# Mutations in a minibinder against a bacterial HTH arsR-type domain-containing protein

The starting design was a helical minibinder of 67 residues, modelled against a largely helical surface of a bacterial HTH arsR-type domain-containing protein.

Target sequence: MESVFHALAHPARRQALRYLARESLTAGDLAARFDAAAPTMSRHFSILKEADLIREERRGTSRVYSLNASLAEEVLASVMTLLAIEKDAPE

Starting binder sequence: DEAKEIAIDLLEIRISMREEVDPDSVEEFLREHNRRIGEKFARLRAERGGKMTKEEILALAQEAVAQ

Here is the predicted structure of the unmutated complex.
């Protein structure tokens, strides 16, 4: 779970997931949605894959990414619970 | 607040993936995992009264998290 939180700590990685929530995209099409250099985006996608937040499928010569919806929902539930603990914790 | 930003974005992801969204289902999910946020969402729904679009449901859920 902490590695998933690390993967979600960067706004660009969360934005990539928002794009994938609407449709699956090739690595190239997803990267094109950002102003960052291609190696930077490739690193972000690797981090997301390692956390299992996105899945890669080969279609011919293209790599297609899709969102791991089950994990995304599980992480949301965990973050919601974390926010409850932080609210109620005394200093 | 990084955790709130993450929750706000994940809410958008959860709601965006669904063609139709039932506000009762969203409220149940929120209450199950965070009673305070679930109750805030319910209060915001009651203040609106009536039918809500998917976008309005998302906005209220995100507001409940942000407060």
């Amino acid at each position: 779970m902490e590695s998933v939180f690390h993967a979600l700590a960067h706004p660009a990685r969360r934005q990539a997931l928002r794009y994938l929530a609407r449709e699956s995209l090739t690595a190239g099409d997803l990267a094109a949605r950002f102003d960052a250099a291609a190696p930077t985006m490739s690193r972000h996608f690797s981090i997301l894959k390692e956390a299992d937040l996105i899945r890669e499928e080969r279609r011919g010569t293209s790599r297609v990414y899709s969102l791991n919806a089950s994990l995304a929902e599980e992480v949301l539930a965990s973050v919601m619970t974390l926010l409850a603990i932080e609210k109620d914790a005394p200093e | 607040d990084e955790a709130k930003e993450i929750a706000i974005d994940l809410l958008e992801i959860r709601i965006s993936m669904r063609e139709e969204v039932d506000p009762d289902s969203v409220e149940e999910f929120l209450r199950e995992h965070n009673r305070r946020i679930g109750e805030k969402f319910a209060r915001l729904r009651a203040e609106r009264g009536g039918k809500m679009t998917k976008e309005e449901i998302l906005a209220l859920a995100q507001e409940a998290v942000a407060q």

Binder helix 1 supplied most of the interface. Its Ile6, Leu10, Leu11 and Ile13 lay against a hydrophobic surface that included target Leu8, Leu17, Val75 and Leu76, while its Glu5, Asp9 and Glu12 faced target Arg14 and Arg18. Binder Phe29, His33 and Asn34 followed the target helix from Leu76 to Ala84.

All structures and effects on binding described here were computational predictions, not measurements.

## Glu2→Val + Glu12→Asp + His33→Tyr

Within the binder, these changes did not appreciably alter predicted affinity. Val2 largely withdrew from target Ala9, whereas Asp12 added a salt bridge to target Arg18. In helix 2, Tyr33 stayed against target Ala77 but lost the backbone hydrogen bond to Thr81. Gains and losses may have cancelled, and the starting design was kept.

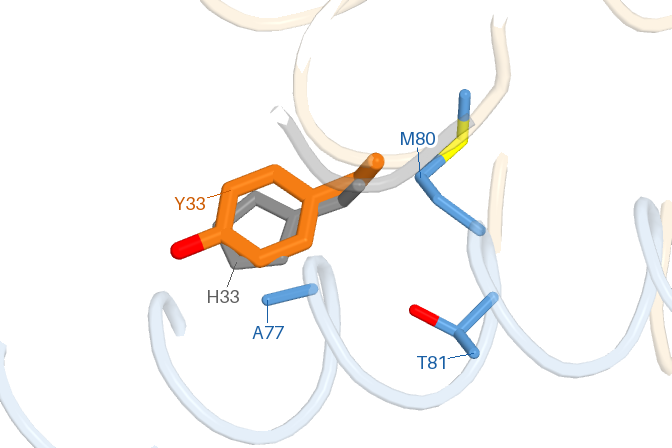
His33→Tyr, with the old side chain in gray, the new one in orange, and target Ala77, Met80 and Thr81 in blue. Only one of the repeated predictions is pictured each time, with dashes for its possible hydrogen bonds; a bond that most other predictions lack is treated as absent in the text.

## Leu10→Ala + Ile13→Ser

This pair greatly weakened predicted binding. In helix 1, Leu10 had rested on target Val75 and Leu76, and Ile13 on target Leu17, Arg18 and Ala21. The mutant could not be placed reliably, plausibly because shortening both side chains removed too much hydrophobic surface.

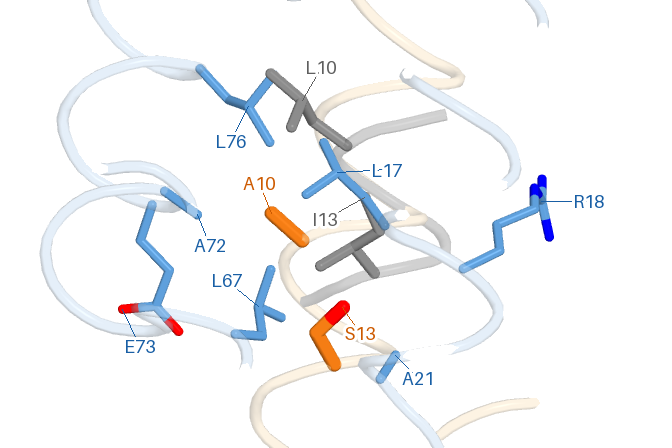
Leu10→Ala + Ile13→Ser, with target residues including Leu17, Ala21 and Leu76.

## Arg14→Pro + Leu30→Trp

With these mutations, the binder was expected to bind far less avidly. Binder Arg14 had paired with target Glu73 and lain against Leu76, while binder Leu30 only grazed target Met80. No dependable binding mode emerged. Proline may have disrupted helix 1, although the bulky tryptophan could also have contributed.

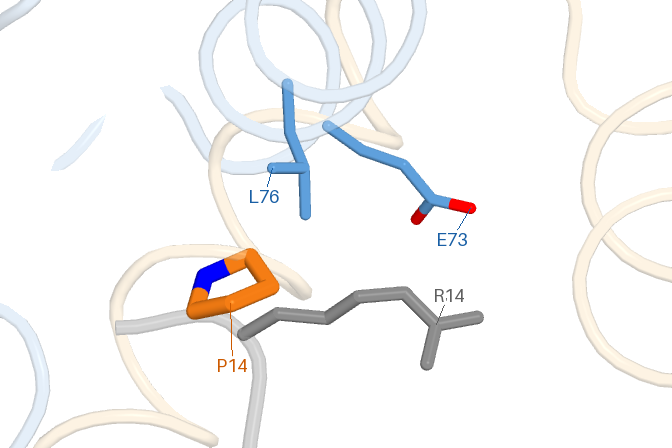
Arg14→Pro superimposed on the earlier design's pose, beside target Glu73 and Leu76.

## Arg14→Tyr + Met17→Ser

These changes increased predicted affinity. Near the end of helix 1, Tyr14 replaced the salt bridge to target Glu73 with packing and still contacted Leu76. Ser17 kept target Ala21 but gave up methionine's contacts with Leu67 and Ala69. Binder Ile13 shifted from target Ala21 to Leu67, and binder Leu10 reached target Leu8, suggesting a better-seated helix. Neither mutation could be credited alone, and both were carried forward.

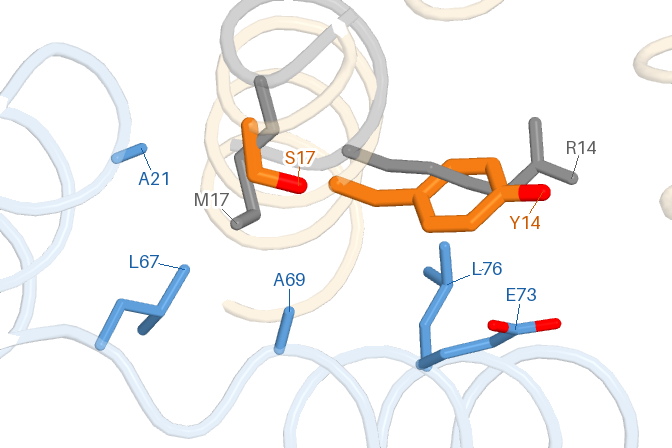
Arg14→Tyr + Met17→Ser, with target Ala21, Leu67, Ala69, Glu73 and Leu76.

## Glu5→Asp + Ala7→Ser + Glu12→Lys

This combination sharply weakened modelled binding relative to the best design so far. Binder Glu5 and Ala7 had made only marginal contacts, but Glu12 had formed a salt bridge with target Arg18. The mutant's placement was uncertain. Lysine facing arginine, or polar serine facing target Val79 and Met80, could have been unfavorable.

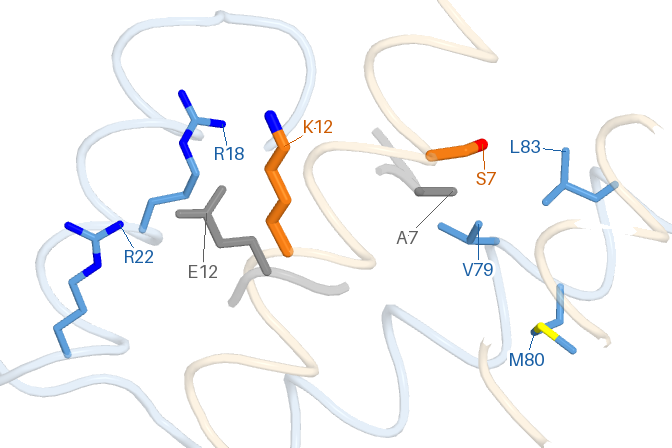
Ala7→Ser + Glu12→Lys, with target Arg18, Arg22, Val79, Met80 and Leu83.

## His33→Leu

With leucine at position 33, the binder was predicted to bind much less tightly. His33 had contacted target Ala77 and Met80 and made a backbone hydrogen bond to Thr81, whereas Leu33 merely brushed target Leu83. Binder Asn34 also lost its packing and hydrogen bond with target Met80, and binder Phe29 moved from target Ala77 to Met80. Leucine thus appeared to unseat this whole segment.

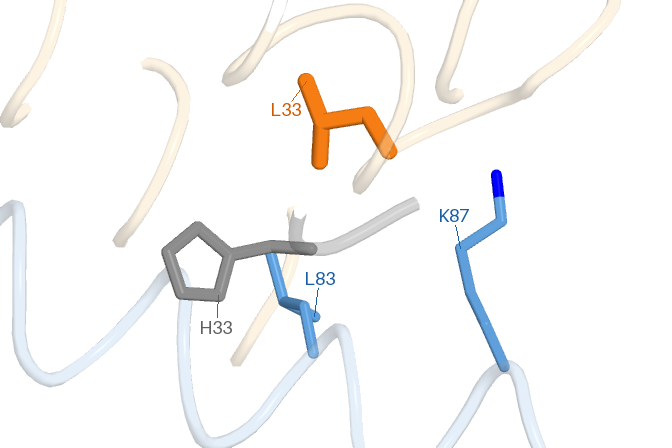
His33→Leu, with the old binder superimposed on the new pose, near target Leu83 and Lys87.

## Asp1→His + Glu5→Lys + Leu30→Tyr

These changes greatly decreased computed affinity. Replacing Asp1 removed a like charge near target Glu86, but Lys5 introduced one beside target Arg14. Neither His1 nor Tyr30 made a stable contact, and binder Phe29 left target Leu76 and Ala77 for Met80. Repulsion and displacement of helix 2 were both possible causes.

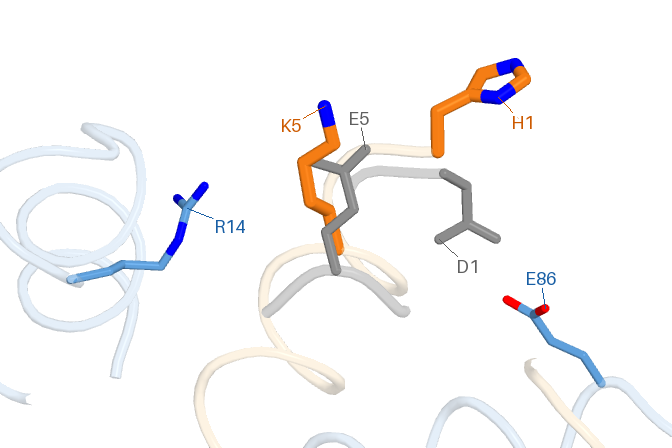
Asp1→His + Glu5→Lys, with target Arg14 and Glu86.

## Ser16→Tyr

This mutation strengthened predicted binding. Ser16, late in helix 1, had scarcely reached target Ala21 and Arg22. Tyr16 lay against Arg22, whose long side chain and flat guanidinium group suit an aromatic partner. Binder Glu12 also gained a salt bridge to that arginine, and binder Ile13 regained target Ala21. The ring probably helped secure this end of the helix, and the mutant became the best design so far.

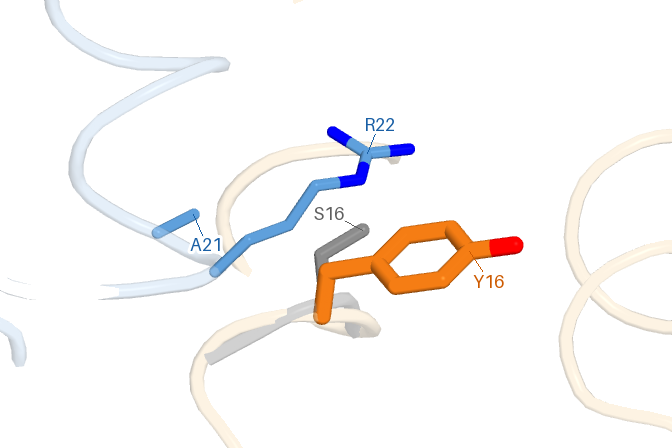
Ser16→Tyr beside target Ala21 and Arg22.

## Ala7→Glu + Glu12→Phe + Asn34→His

With these mutations, the binder was expected to hold the target far more weakly. Glu7 pressed a charged side chain against hydrophobic target Val79 and Leu83, and Phe12 forfeited the salt bridges to target Arg18 and Arg22. In the loop after helix 2, His34 added contact with target Leu83 but lost the hydrogen bond to the Met80 backbone. The added packing apparently could not offset the poorer chemical match.

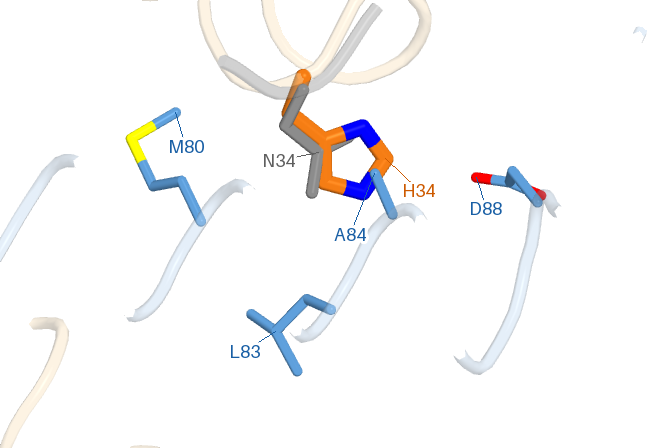
Asn34→His, with target Met80, Leu83, Ala84 and Asp88.

## Glu12→Asn

This change left predicted affinity about the same and was not retained. Asn12 still lay against target Arg18, without salt bridges to Arg18 or Arg22. Those bridges therefore seemed dispensable, and their loss alone was unlikely to explain the mutants containing Lys12 or Phe12.

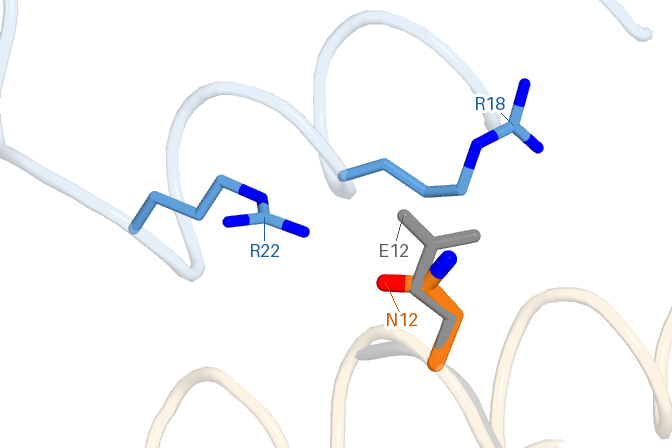
Glu12→Asn beside target Arg18 and Arg22.

## Ala3→Tyr

Tyrosine at position 3 left modelled binding essentially as it was. At the start of helix 1, Ala3 had only skimmed target Val79, Leu83 and Glu86, whereas Tyr3 engaged target Phe5, Leu82 and Leu83. The contacts did not explain the lack of gain, and alanine was kept.

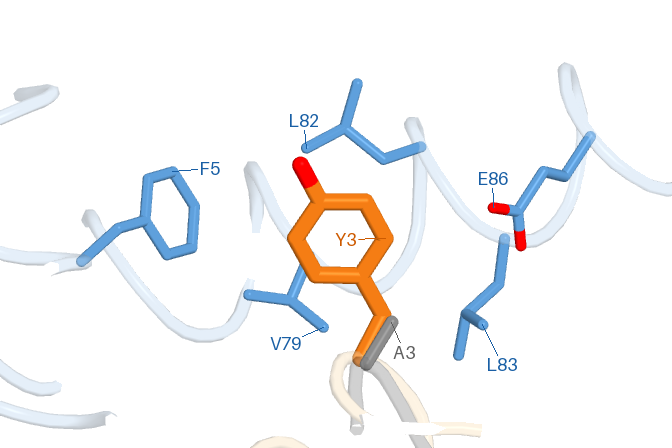
Ala3→Tyr, with target Phe5, Val79, Leu82, Leu83 and Glu86.

## Leu11→Ser

With serine at position 11, the binder was predicted to bind far less avidly. Leu11 had sat against target Leu76, which the small, polar serine hardly reached. Binder His33 also lost target Ala77, and binder Asn34 its hydrogen bond to target Met80. This helix 1 leucine may therefore both cover the target and support the neighboring binder segment.

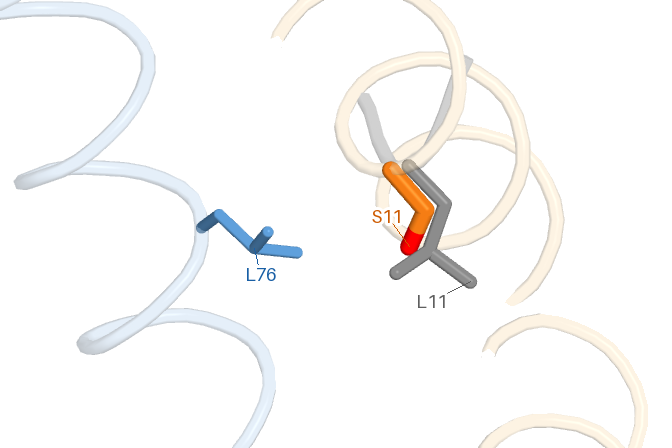
Leu11→Ser beside target Leu76.

## Asp1→Ser + Glu2→Met + Ala3→Leu

Together, these changes increased computed affinity and were carried forward. Ser1 removed the negative charge near target Glu86. Met2 settled on target Ala9, where Glu2 had made no lasting contact, and Leu3 fitted against target Val79, Leu82 and Leu83. A less acidic, more hydrophobic N-terminus probably suited this patch, although the individual contributions were not separated.

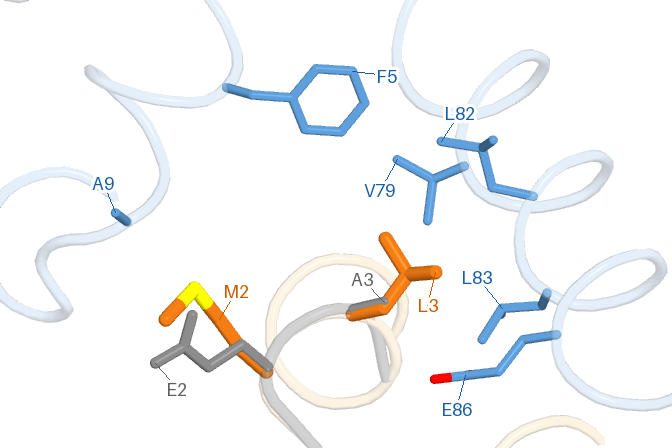
Glu2→Met + Ala3→Leu, with target residues including Ala9, Val79, Leu82 and Leu83.

## Leu11→Arg + Phe29→His

This pair severely weakened predicted binding. Arg11 kept leucine's contacts with target Leu76 and Met80 but brought a charge to that nonpolar surface. Phe29 had spanned target Glu73, Leu76 and Ala77, whereas His29 contacted only Met80. Binder Asn34 again lost its hydrogen bond. Either increase in polarity could have disturbed the packing.

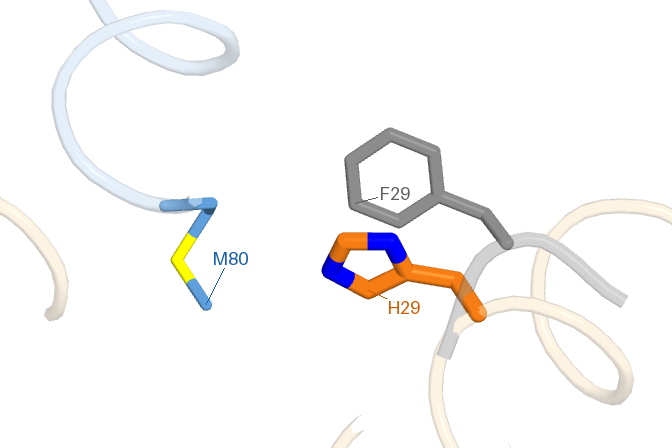
Phe29→His, with the old binder superimposed on the new pose, near target Met80.

## Glu5→Asn + Ile13→His

With these mutations, much weaker binding was expected. Asn5 lost the salt bridge to target Arg14. His13 kept target Leu67 but exchanged Leu17, Arg18 and Ala21 for Ala69 and Ala72, while binder Leu10 lost target Leu8. Histidine may have fitted the aliphatic site poorly, although the lost charge pair could also have mattered.

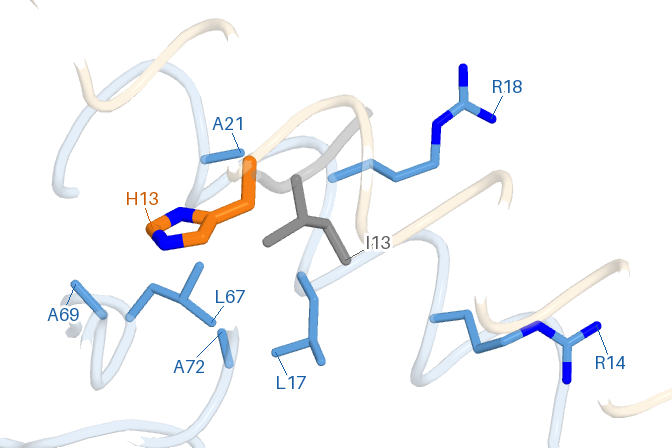
Ile13→His, with target residues including Leu17, Ala21, Leu67, Ala69 and Ala72.

## Arg36→Ile

This helix 3 change did not noticeably alter predicted affinity and was not kept. Arg36 had touched target Lys87 despite their like charges, whereas Ile36 made no persistent contact. Binder Lys40 now approached Lys87, perhaps offsetting any relief from repulsion.

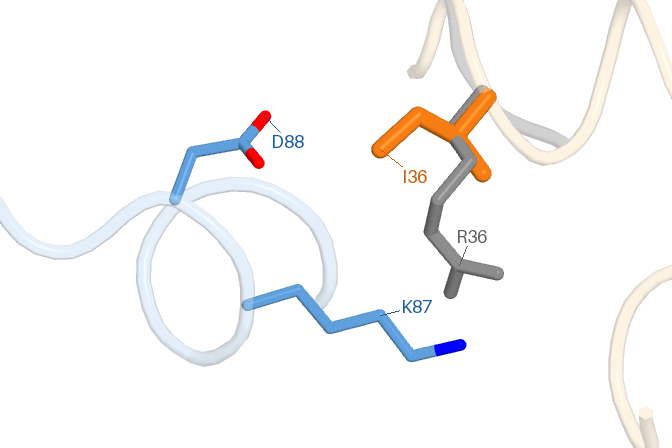
Arg36→Ile near target Lys87 and Asp88.

## Leu3→Tyr

This mutation left computed binding much as it was. Tyr3 kept target Leu82 and Leu83 and traded Val79 for Phe5, while binder Met2 lost target Ala9. Leucine was retained, but because tyrosine had also matched alanine, the earlier N-terminal gain could not be assigned to Leu3 alone.

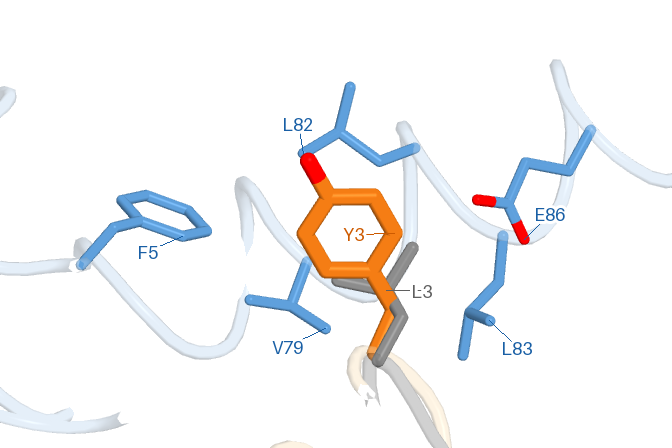
Leu3→Tyr, with target Phe5, Val79, Leu82, Leu83 and Glu86.

## Leu30→Phe

With phenylalanine at position 30, the binder was predicted to bind about as before. The ring reached from helix 2 onto target Met80, which Leu30 had only grazed, but binder Leu11 lost its own contact there. One contact seemingly replaced another, and leucine was kept.

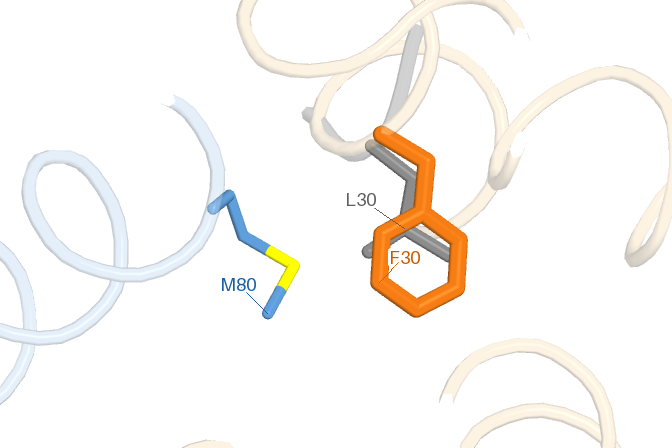
Leu30→Phe beside target Met80.

## Ile13→Val

This change had little effect on predicted affinity and was not adopted. Val13 preserved the contacts with target Leu17, Arg18, Ala21 and Leu67, suggesting that a slightly smaller branched aliphatic side chain sufficed.

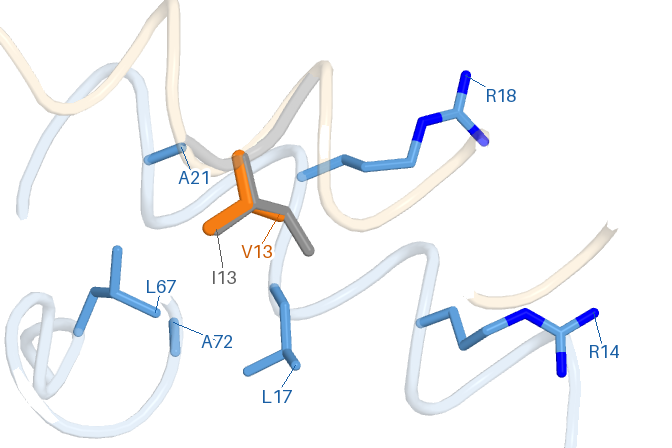
Ile13→Val, with target residues including Leu17, Arg18, Ala21 and Leu67.

## Final design and target preferences

The best design overall carried Asp1→Ser + Glu2→Met + Ala3→Leu + Arg14→Tyr + Ser16→Tyr + Met17→Ser. Its interface was modelled with confidence, and its predicted binding was far better than that of the starting design.

Final binder sequence: SMLKEIAIDLLEIYIYSREEVDPDSVEEFLREHNRRIGEKFARLRAERGGKMTKEEILALAQEAVAQ

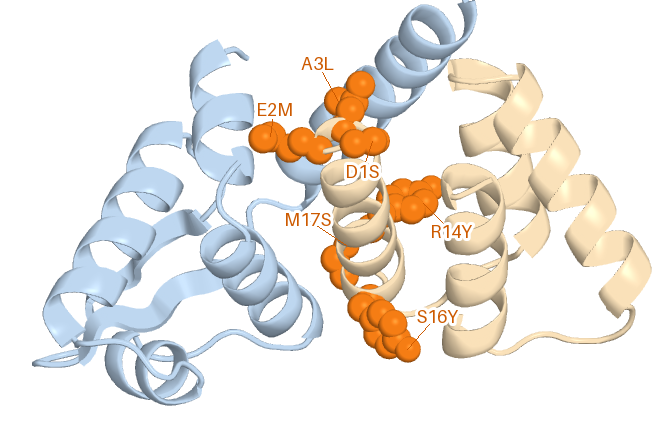
The final complex, with the target in pale blue, the binder in pale orange and side chains that differ from the start as orange spheres.

The predictions favored an aliphatic face on binder helix 1, with Leu10 and Leu11 over target Leu76, and isoleucine or valine at position 13 against target Leu17 and Leu67. Single mutations gave the clearest support to binder Leu11, to Tyr16 against target Arg22, and to a ring at position 33, where histidine or, in a combined mutant, tyrosine was accepted but leucine was not. Binder Phe29 on target Leu76 and Ala77, and the hydrogen bond from binder Asn34 to target Met80, persisted through every improvement.

Binder Tyr14 with Ser17 was favored as a pair, and a less acidic, more hydrophobic N-terminus as a group. Acidic binder residues 5 and 9 complemented target Arg14 and Arg18, while the charge at position 12 appeared optional. The predictions disfavored mutants that made the central hydrophobic positions polar or much smaller. On the less direct evidence of combined mutations, they also argued against proline within helix 1, polar residues at position 7 and lysines facing the target's arginines.